Designing a nanobody against an HPr domain-containing protein

The target is an HPr domain-containing protein from Enterovibrio: MEEHVKAKVWLTGGFDLHVRPAARLARLMQGYDARVELAETVDGPWVCATRQAALVRLKLRSDYPVYIRASGQDKIAAMSVIVDCLEGVDCQQRENR

The starting nanobody, numbered sequentially along its chain: EVQLVESGGGLVQPGGSLRLSCTASGMSGAVLSLGWYRQAPGNQRELAATIDSGNITRYADSVKGRFTISRDKNTVYLQMNSLKPEDTAVYYCHLKIIDPDEIILSYWGQGTQVTVSS

In silico complex, binder last:
């Protein structure tokens, strides 16, 4: 049985998930034992946060929320990191602390 | 409607103290955490301090030992001691809730300026 933790995040400060931010996010998420996915709607389609190219194709807008779900051993830690990143907060790799 | 009412910012000399407060109201779900993030000019917003519903506190490494967060119901207080110029930032109250549909929602206050300078 797969349990998801979920989040709904509004992008702040003009955050834009283009090539470099997407690459950084994808690399950060690879450090967690968790499957983290993003979507533009509550019903998907869901994009894996470790896939840079898929992240870049998302059309994220400040007037619409981004839906996030996470499962796996590290789901809470991974969710905390990705929520921070999407809200424009300085996010740091978990392993450094 | 969720409302976050912030107070307590201002101008203070290095080594001084300030106390911030934030009261959350109008939530349609359970409070998961309440606290502050801060943003200096040209930087990303970063954690300063949060406290969750189980009274577990989290602090940025840069403020540990100088800042103390405490909570009374839906009001959170941040005691900031031994302030440094590096603490100059807008401090945003931040609320996370989980709504009845089990979705985590994030809310931000309007921010209060803290300036530490001689």
């Amino acid at each position: 049985m797969e349990e998801h933790v979920k989040a709904k995040v509004w992008l702040t400060g003009g955050f834009d998930l283009h090539v470099r931010p997407a690459a950084r996010l994808a690399r950060l998420m690879q450090g967690y034992d968790a499957r983290v996915e993003l979507a533009e709607t509550v019903d998907g389609p869901w994009v894996c946060a470790t896939r840079q190219a898929a992240l870049v194709r998302l059309k994220l807008r400040s007037d619409y929320p981004v839906y996030i779900r996470a499962s796996g051993q590290d789901k809470i830690a991974a969710m905390s990191v990705i929520v921070d990143c999407l809200e424009g907060v300085d996010c740091q790799q978990r392993e450094n602390r | 409607e969720v409302q976050l009412v912030e107070s307590g910012g201002g101008l203070v000399q290095p080594g001084g103290s300030l106390r911030l407060s934030c009261t959350a109201s109008g939530m349609s779900g359970a409070v998961l955490s309440l606290g502050w993030y801060r943003q200096a000019p040209g930087n990303q917003r970063e954690l300063a301090a949060t406290i969750d519903s189980g009274n577990i506190t989290r602090y940025a490494d840069s403020v540990k030992g100088r800042f103390t967060i405490s909570r009374d119901k839906n009001t959170v207080y941040l005691q900031m001691n031994s302030l440094k110029p590096e603490d100059t930032a807008v401090y945003y109250c931040h609320l996370k809730i989980i709504d009845p549909d089990e979705i985590i929602l994030s809310y931000w206050g309007q921010g209060t300026q803290v300036t530490v300078s001689s």

All structures and binding changes here come from computer prediction, not from laboratory measurement.

The first step is D52->T in the binder's CDR2. The starting design has no reliable placement on the target, so D52 has no known partner. The swap is predicted to impair binding. The placement stays uncertain, leaving no contacts to explain why, and the start is kept.

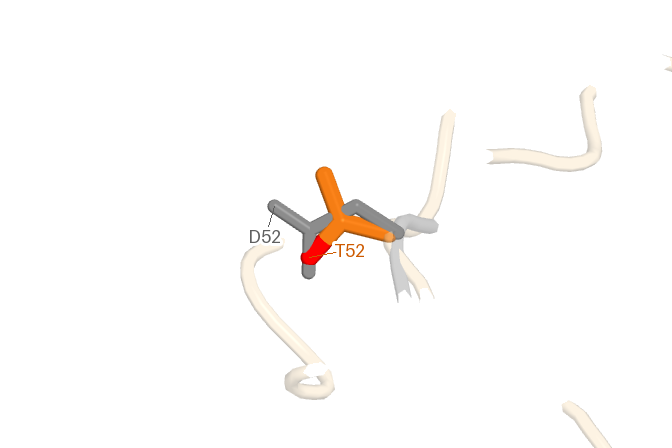
D52->T, with no target residue near enough to draw; close-ups show old side chains in gray, new ones in orange and target residues in blue. The close-ups each come from a single predicted structure, whose polar contacts are dashed; the text follows the consensus of the predictions, so the two can differ.

Next comes R58->G + I104->N, in CDR2 and CDR3, again with no dependable contacts to start from. The pair ranks worse. It removes a positive charge and a hydrophobic side chain, but the complex remains unsettled and neither loss can be singled out.

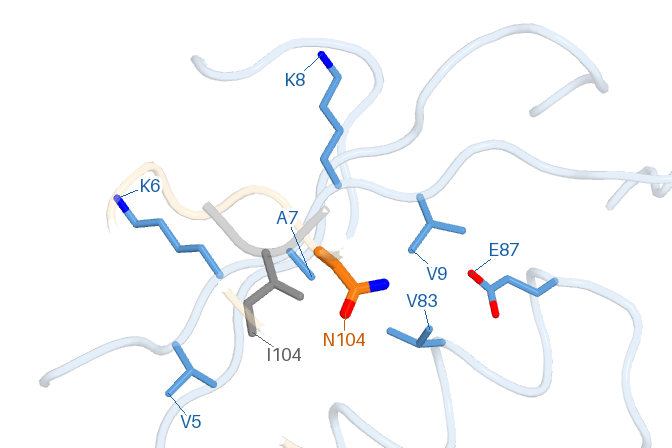
I104->N, with target residues V5 to V9, V83 and E87.

I104->T + S106->M changes two CDR3 residues whose partners are likewise unknown. This is expected to reduce affinity. No convincing binding mode emerges to suggest a reason, and the start remains the best design so far.

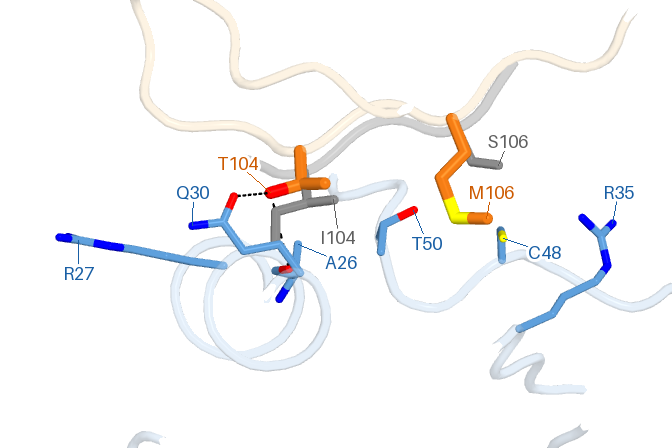
I104->T + S106->M, with target residues A26, R27, Q30, R35, C48 and T50.

E102->N + I103->W alters neighboring CDR3 residues, neither with an established contact. The design ranks far better, and a well-defined complex appears. Binder N102 hydrogen-bonds to target E3 and makes a backbone-to-backbone hydrogen bond with target K6, while binder W103 lies against target K6, A7, K8, V42 and Y67. A broad indole ring suits a surface formed by nonpolar groups and the long carbon stems of lysines, and losing the glutamate may relieve repulsion from target E3. The swaps arrive together, so they share the credit. Both are carried forward in the best design so far.

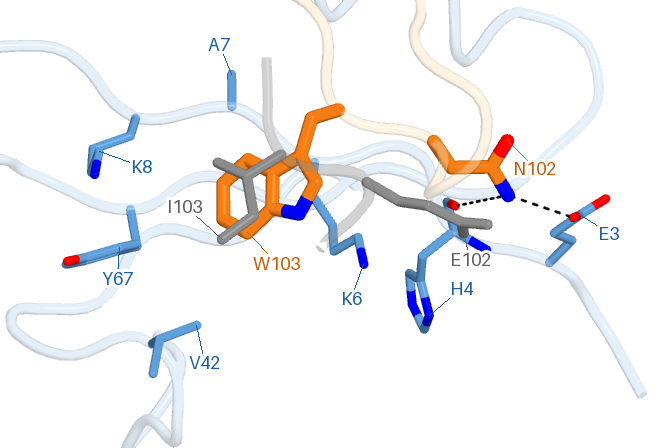
E102->N + I103->W, with target residues E3, H4, K6, A7, K8, V42 and Y67.

The following step is I104->K. Binder I104 rests against V5 in a target strand and M79 in a target helix, and its backbone hydrogen-bonds to that of target K6. Predicted binding is greatly impaired, and the binder no longer has a reliable placement. Lysine probably puts a charge between hydrophobic groups, where nothing can compensate for the water it must shed.

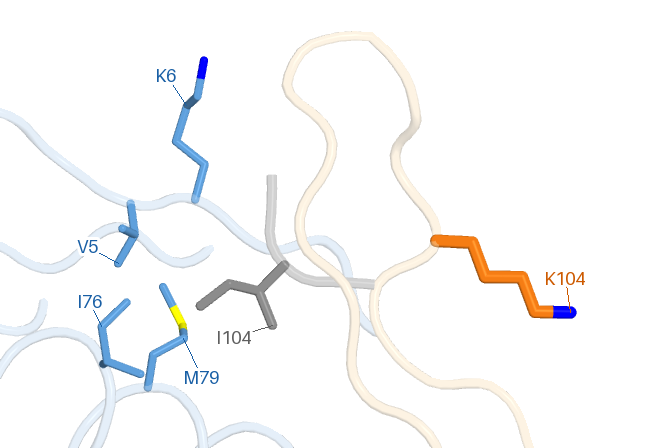
I104->K, laid onto the earlier complex, with target residues V5, K6, I76 and M79.

I98->T changes a CDR3 residue that only grazes target V5 and I76. The ranking is about the same. T98 has no lasting contact, and the interface shifts: binder I104 and L105 gain contacts with target A7 and K8, while binder Y37 and K96 let go of target D84, and K96 also leaves target S80. Gains along the strand may offset losses along the helix. The best design so far keeps I98.

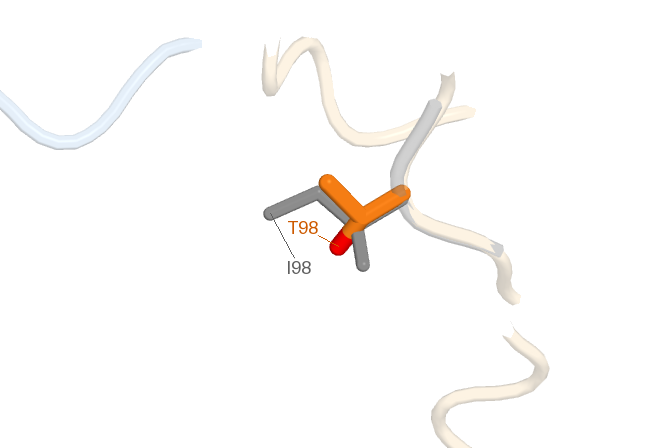
I98->T, with no target residue within drawing range.

In S106->L, the CDR3 serine being replaced hydrogen-bonds to E87 on the target helix. A large drop in affinity is expected. Leucine presses against target V83 and E87, and binder K96 gains a hydrogen bond to the backbone of target S80. However, the binder's framework loses the Y37 bond to target D84 and the Q44 and R45 contacts with target D90. Leucine cannot hydrogen-bond through its side chain, and its bulk may nudge the framework out of position.

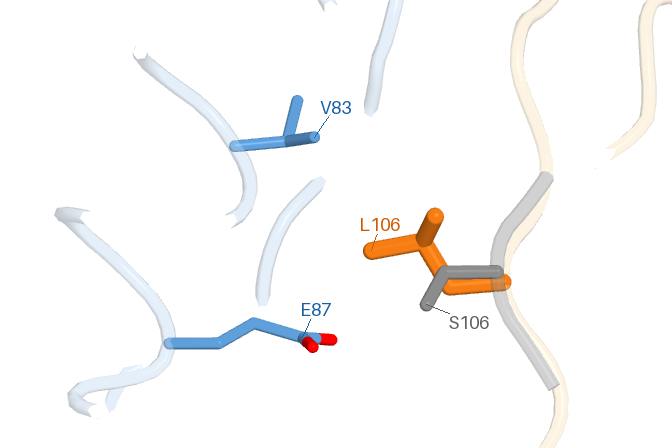
S106->L, with target residues V83 and E87.

The step I98->V + N102->S shortens two side chains. Binder I98 brushes target V5 and I76, and binder N102 bonds to target E3 and the K6 backbone. The result ranks worse. V98 makes no persistent contact, and S102 keeps the backbone bond but loses the one to E3. Either loss could contribute, though the unchanged ranking with T98 argues against the light contact at 98 mattering much.

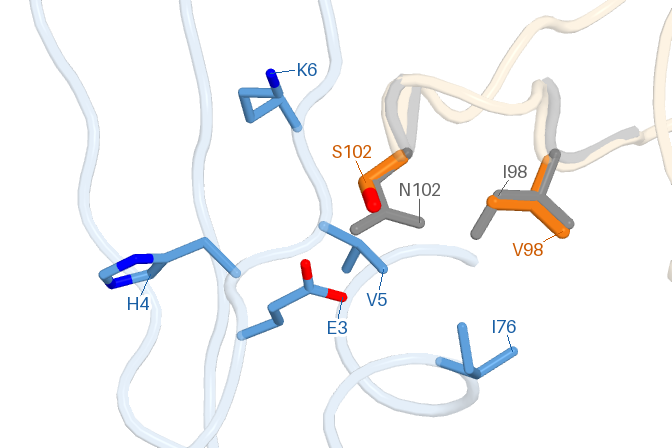
I98->V + N102->S, with target residues E3, H4, V5, K6 and I76.

Now consider R58->H + K96->G. Binder R58 has no consistent partner, whereas K96, in CDR3, lies against target S80 and forms a salt bridge with target D84. Predicted binding is essentially unchanged, and the pair is not kept. Neither new residue holds a contact, and binder S106 also loses its bond to target E87. The salt bridge thus appears dispensable here, perhaps because exposed charges are almost as well satisfied by water.

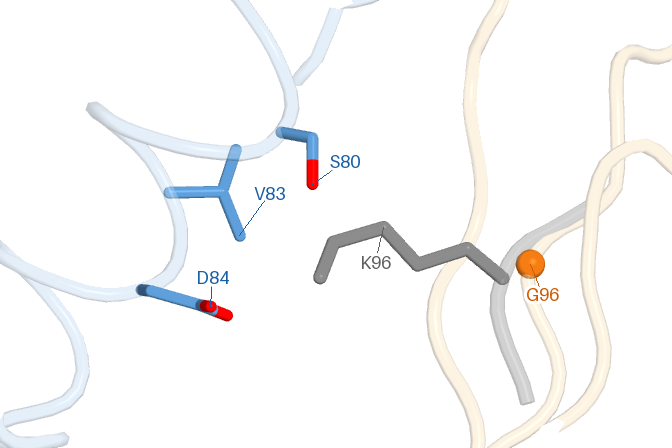
K96->G, with target residues S80, V83 and D84.

I98->T + N102->R again replaces the binder residues that skim target V5 and I76 and bond to target E3 and K6. It ranks about level with the best design so far, which stays in place. T98 touches nothing steadily, R102 only glances off target K6, and the interface shifts just as with I98->T alone. In this setting the hydrogen bonds of N102 seem optional, so the lost E3 bond is a doubtful explanation for the earlier serine result.

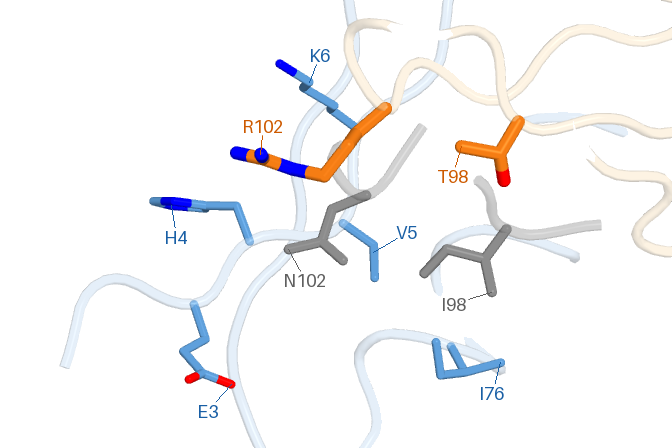
I98->T + N102->R, with target residues E3, H4, V5, K6 and I76.

S106->G removes the binder hydroxyl that bonds to target E87. This is predicted to impair binding severely. Glycine makes no stable contact, and framework residue W108 loses its packing against target V89. Bulk cannot be the problem here. Nor is the missing bond likely to be the whole story, since it vanished without cost under R58->H + K96->G. Serine may also help hold this end of CDR3 in shape, which flexible glycine would do poorly.

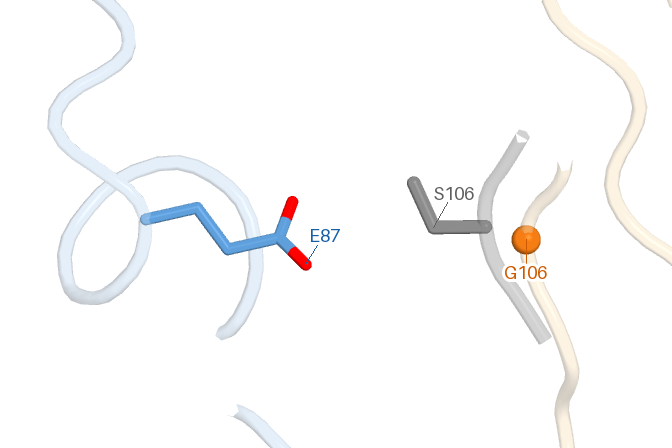
S106->G, with target residue E87.

K96->H + I98->F puts rings in place of the binder lysine touching target S80 and D84 and the isoleucine near target V5 and I76. The design ranks far worse and has no trustworthy placement. Both positions have tolerated smaller residues, so crowding beside the target helix is plausible, although either ring could be responsible.

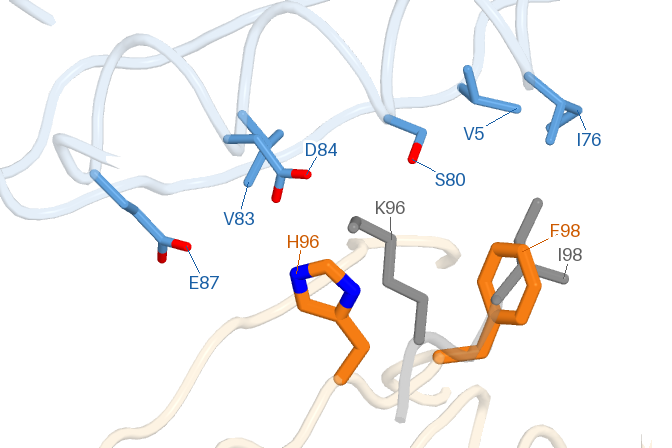
K96->H + I98->F, with target residues V5, I76, S80, V83, D84 and E87.

I104->V trims one carbon from the binder residue that sits on target V5 and M79 and pairs with the K6 backbone. The swap is predicted to improve binding. V104 keeps the backbone bond and the M79 contact, while binder I98 now settles against V5 in its place. Valine remains hydrophobic and favors an extended backbone, and its smaller size may let the loop sit more snugly. V104 joins N102 and W103 in the best design so far.

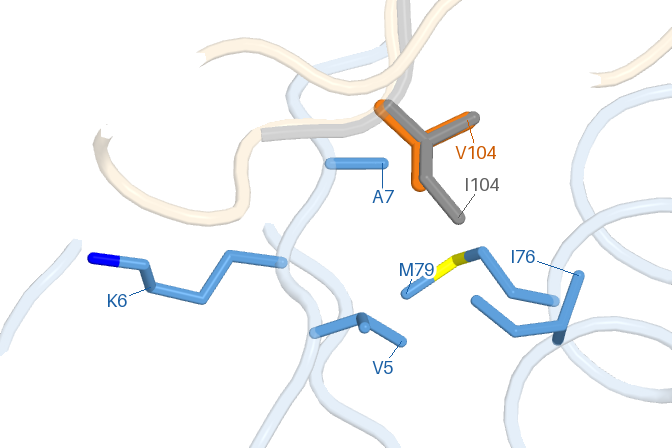
I104->V, with target residues V5, K6, A7, I76 and M79.

With D101->H, the step changes a CDR3 residue whose backbone hydrogen-bonds to target K6. Expected affinity holds about steady, and D101 is retained. Histidine makes the same bond, as one might expect when the main chain supplies it. Elsewhere, binder R58 comes near the like-charged target R94, with no evident net cost.

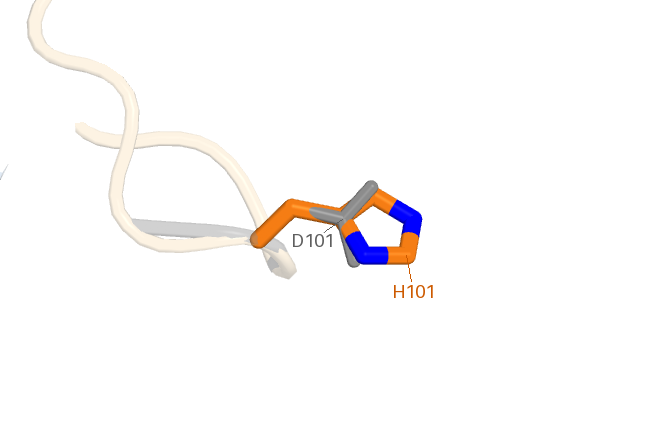
D101->H, with no target residue close enough to show.

S106->F places an aromatic ring where the binder serine bonds to target E87. The variant ranks far worse. F106 contacts target A7 and V83, and binder V104 reaches target V5. But binder K96 loses target V83 and D84, binder W108 loses its hydrogen bond to target E87, and binder E46 approaches the similarly negative target D90. As with leucine, the added packing seems to come at the price of the surrounding fit.

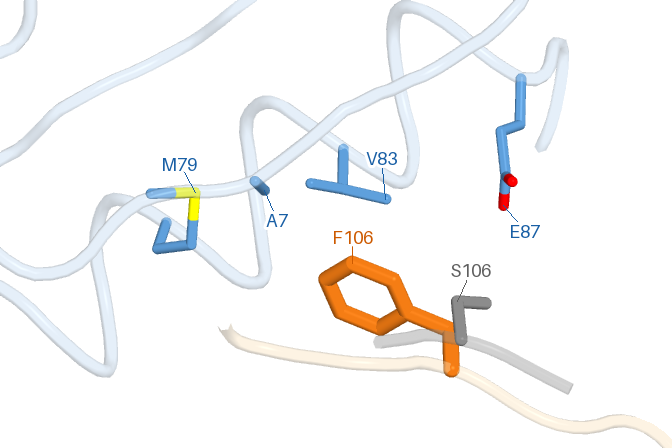
S106->F, with target residues A7, M79, V83 and E87.

S106->G is now tried with V104 present, again removing the hydroxyl that meets target E87. Once more it is expected to reduce affinity sharply. Glycine has no regular partner, and framework residues Y37, Q44 and R45 lose contacts with target D84, G88 and D90, respectively. Larger and smaller replacements both disturb the framework contacts, suggesting that serine has the size and polarity to keep this region aligned.

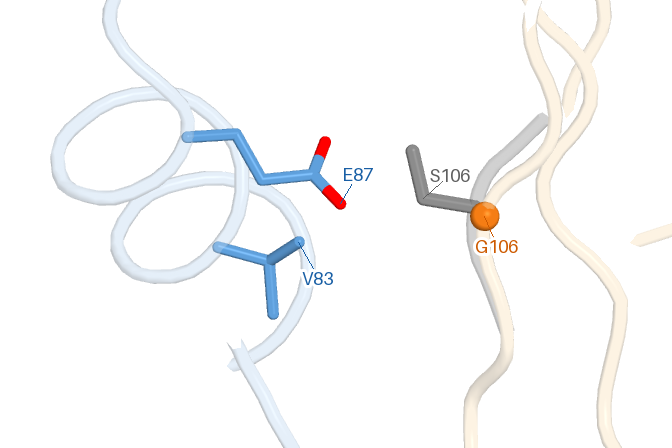
S106->G, with target residues V83 and E87.

T57->S + V104->P combines a CDR2 position that has no steady partner with the valine that touches target M79 and bonds to the K6 backbone. The pair ranks far worse, and no reliable complex remains. Proline is the likelier cause, since it lacks a backbone NH and fits poorly in paired strands, but the swaps are not tested separately.

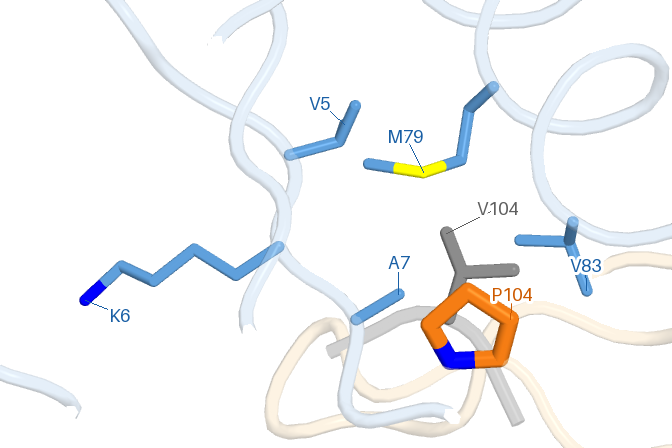
V104->P, with target residues V5, K6, A7, M79 and V83.

The best design overall carries E102->N + I103->W + I104->V. It ranks far better than the start and has a confidently predicted interface.

Its sequence is: EVQLVESGGGLVQPGGSLRLSCTASGMSGAVLSLGWYRQAPGNQRELAATIDSGNITRYADSVKGRFTISRDKNTVYLQMNSLKPEDTAVYYCHLKIIDPDNWVLSYWGQGTQVTVSS

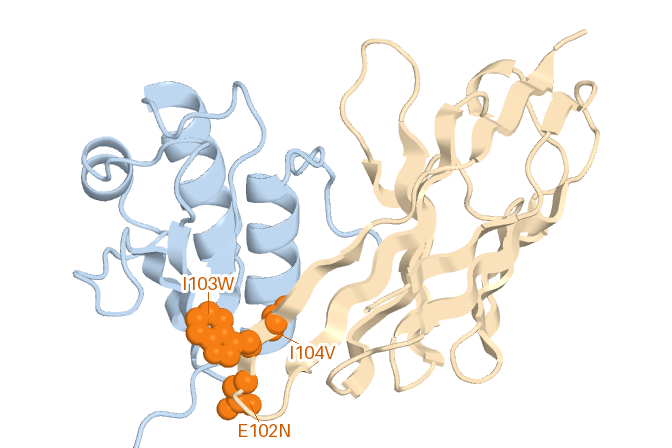
The final complex, with the target in pale blue, the binder in pale orange and the side chains that differ from the start as orange spheres.

Against this target, the predictions favor a CDR3 that pairs its backbone with the strand around target K6. They favor tryptophan at binder position 103, covering target K6, A7, K8, V42 and Y67, together with asparagine at 102, though their separate contributions are unresolved. Position 104 does best with a compact hydrophobic residue against target M79, valine ahead of isoleucine, and position 106 with a small polar serine facing target E87. Binder framework residues Y37, Q44, R45, E46 and W108, all unchanged, complete the modelled interface with hydrogen bonds and packing along the target from D84 to Q93.

Binder position 101 tolerates histidine, and 96 and 98 can accept smaller residues. The predictions argue against lysine and probably proline at 104, glycine or bulky hydrophobic residues at 106, and rings at 96 and 98 together.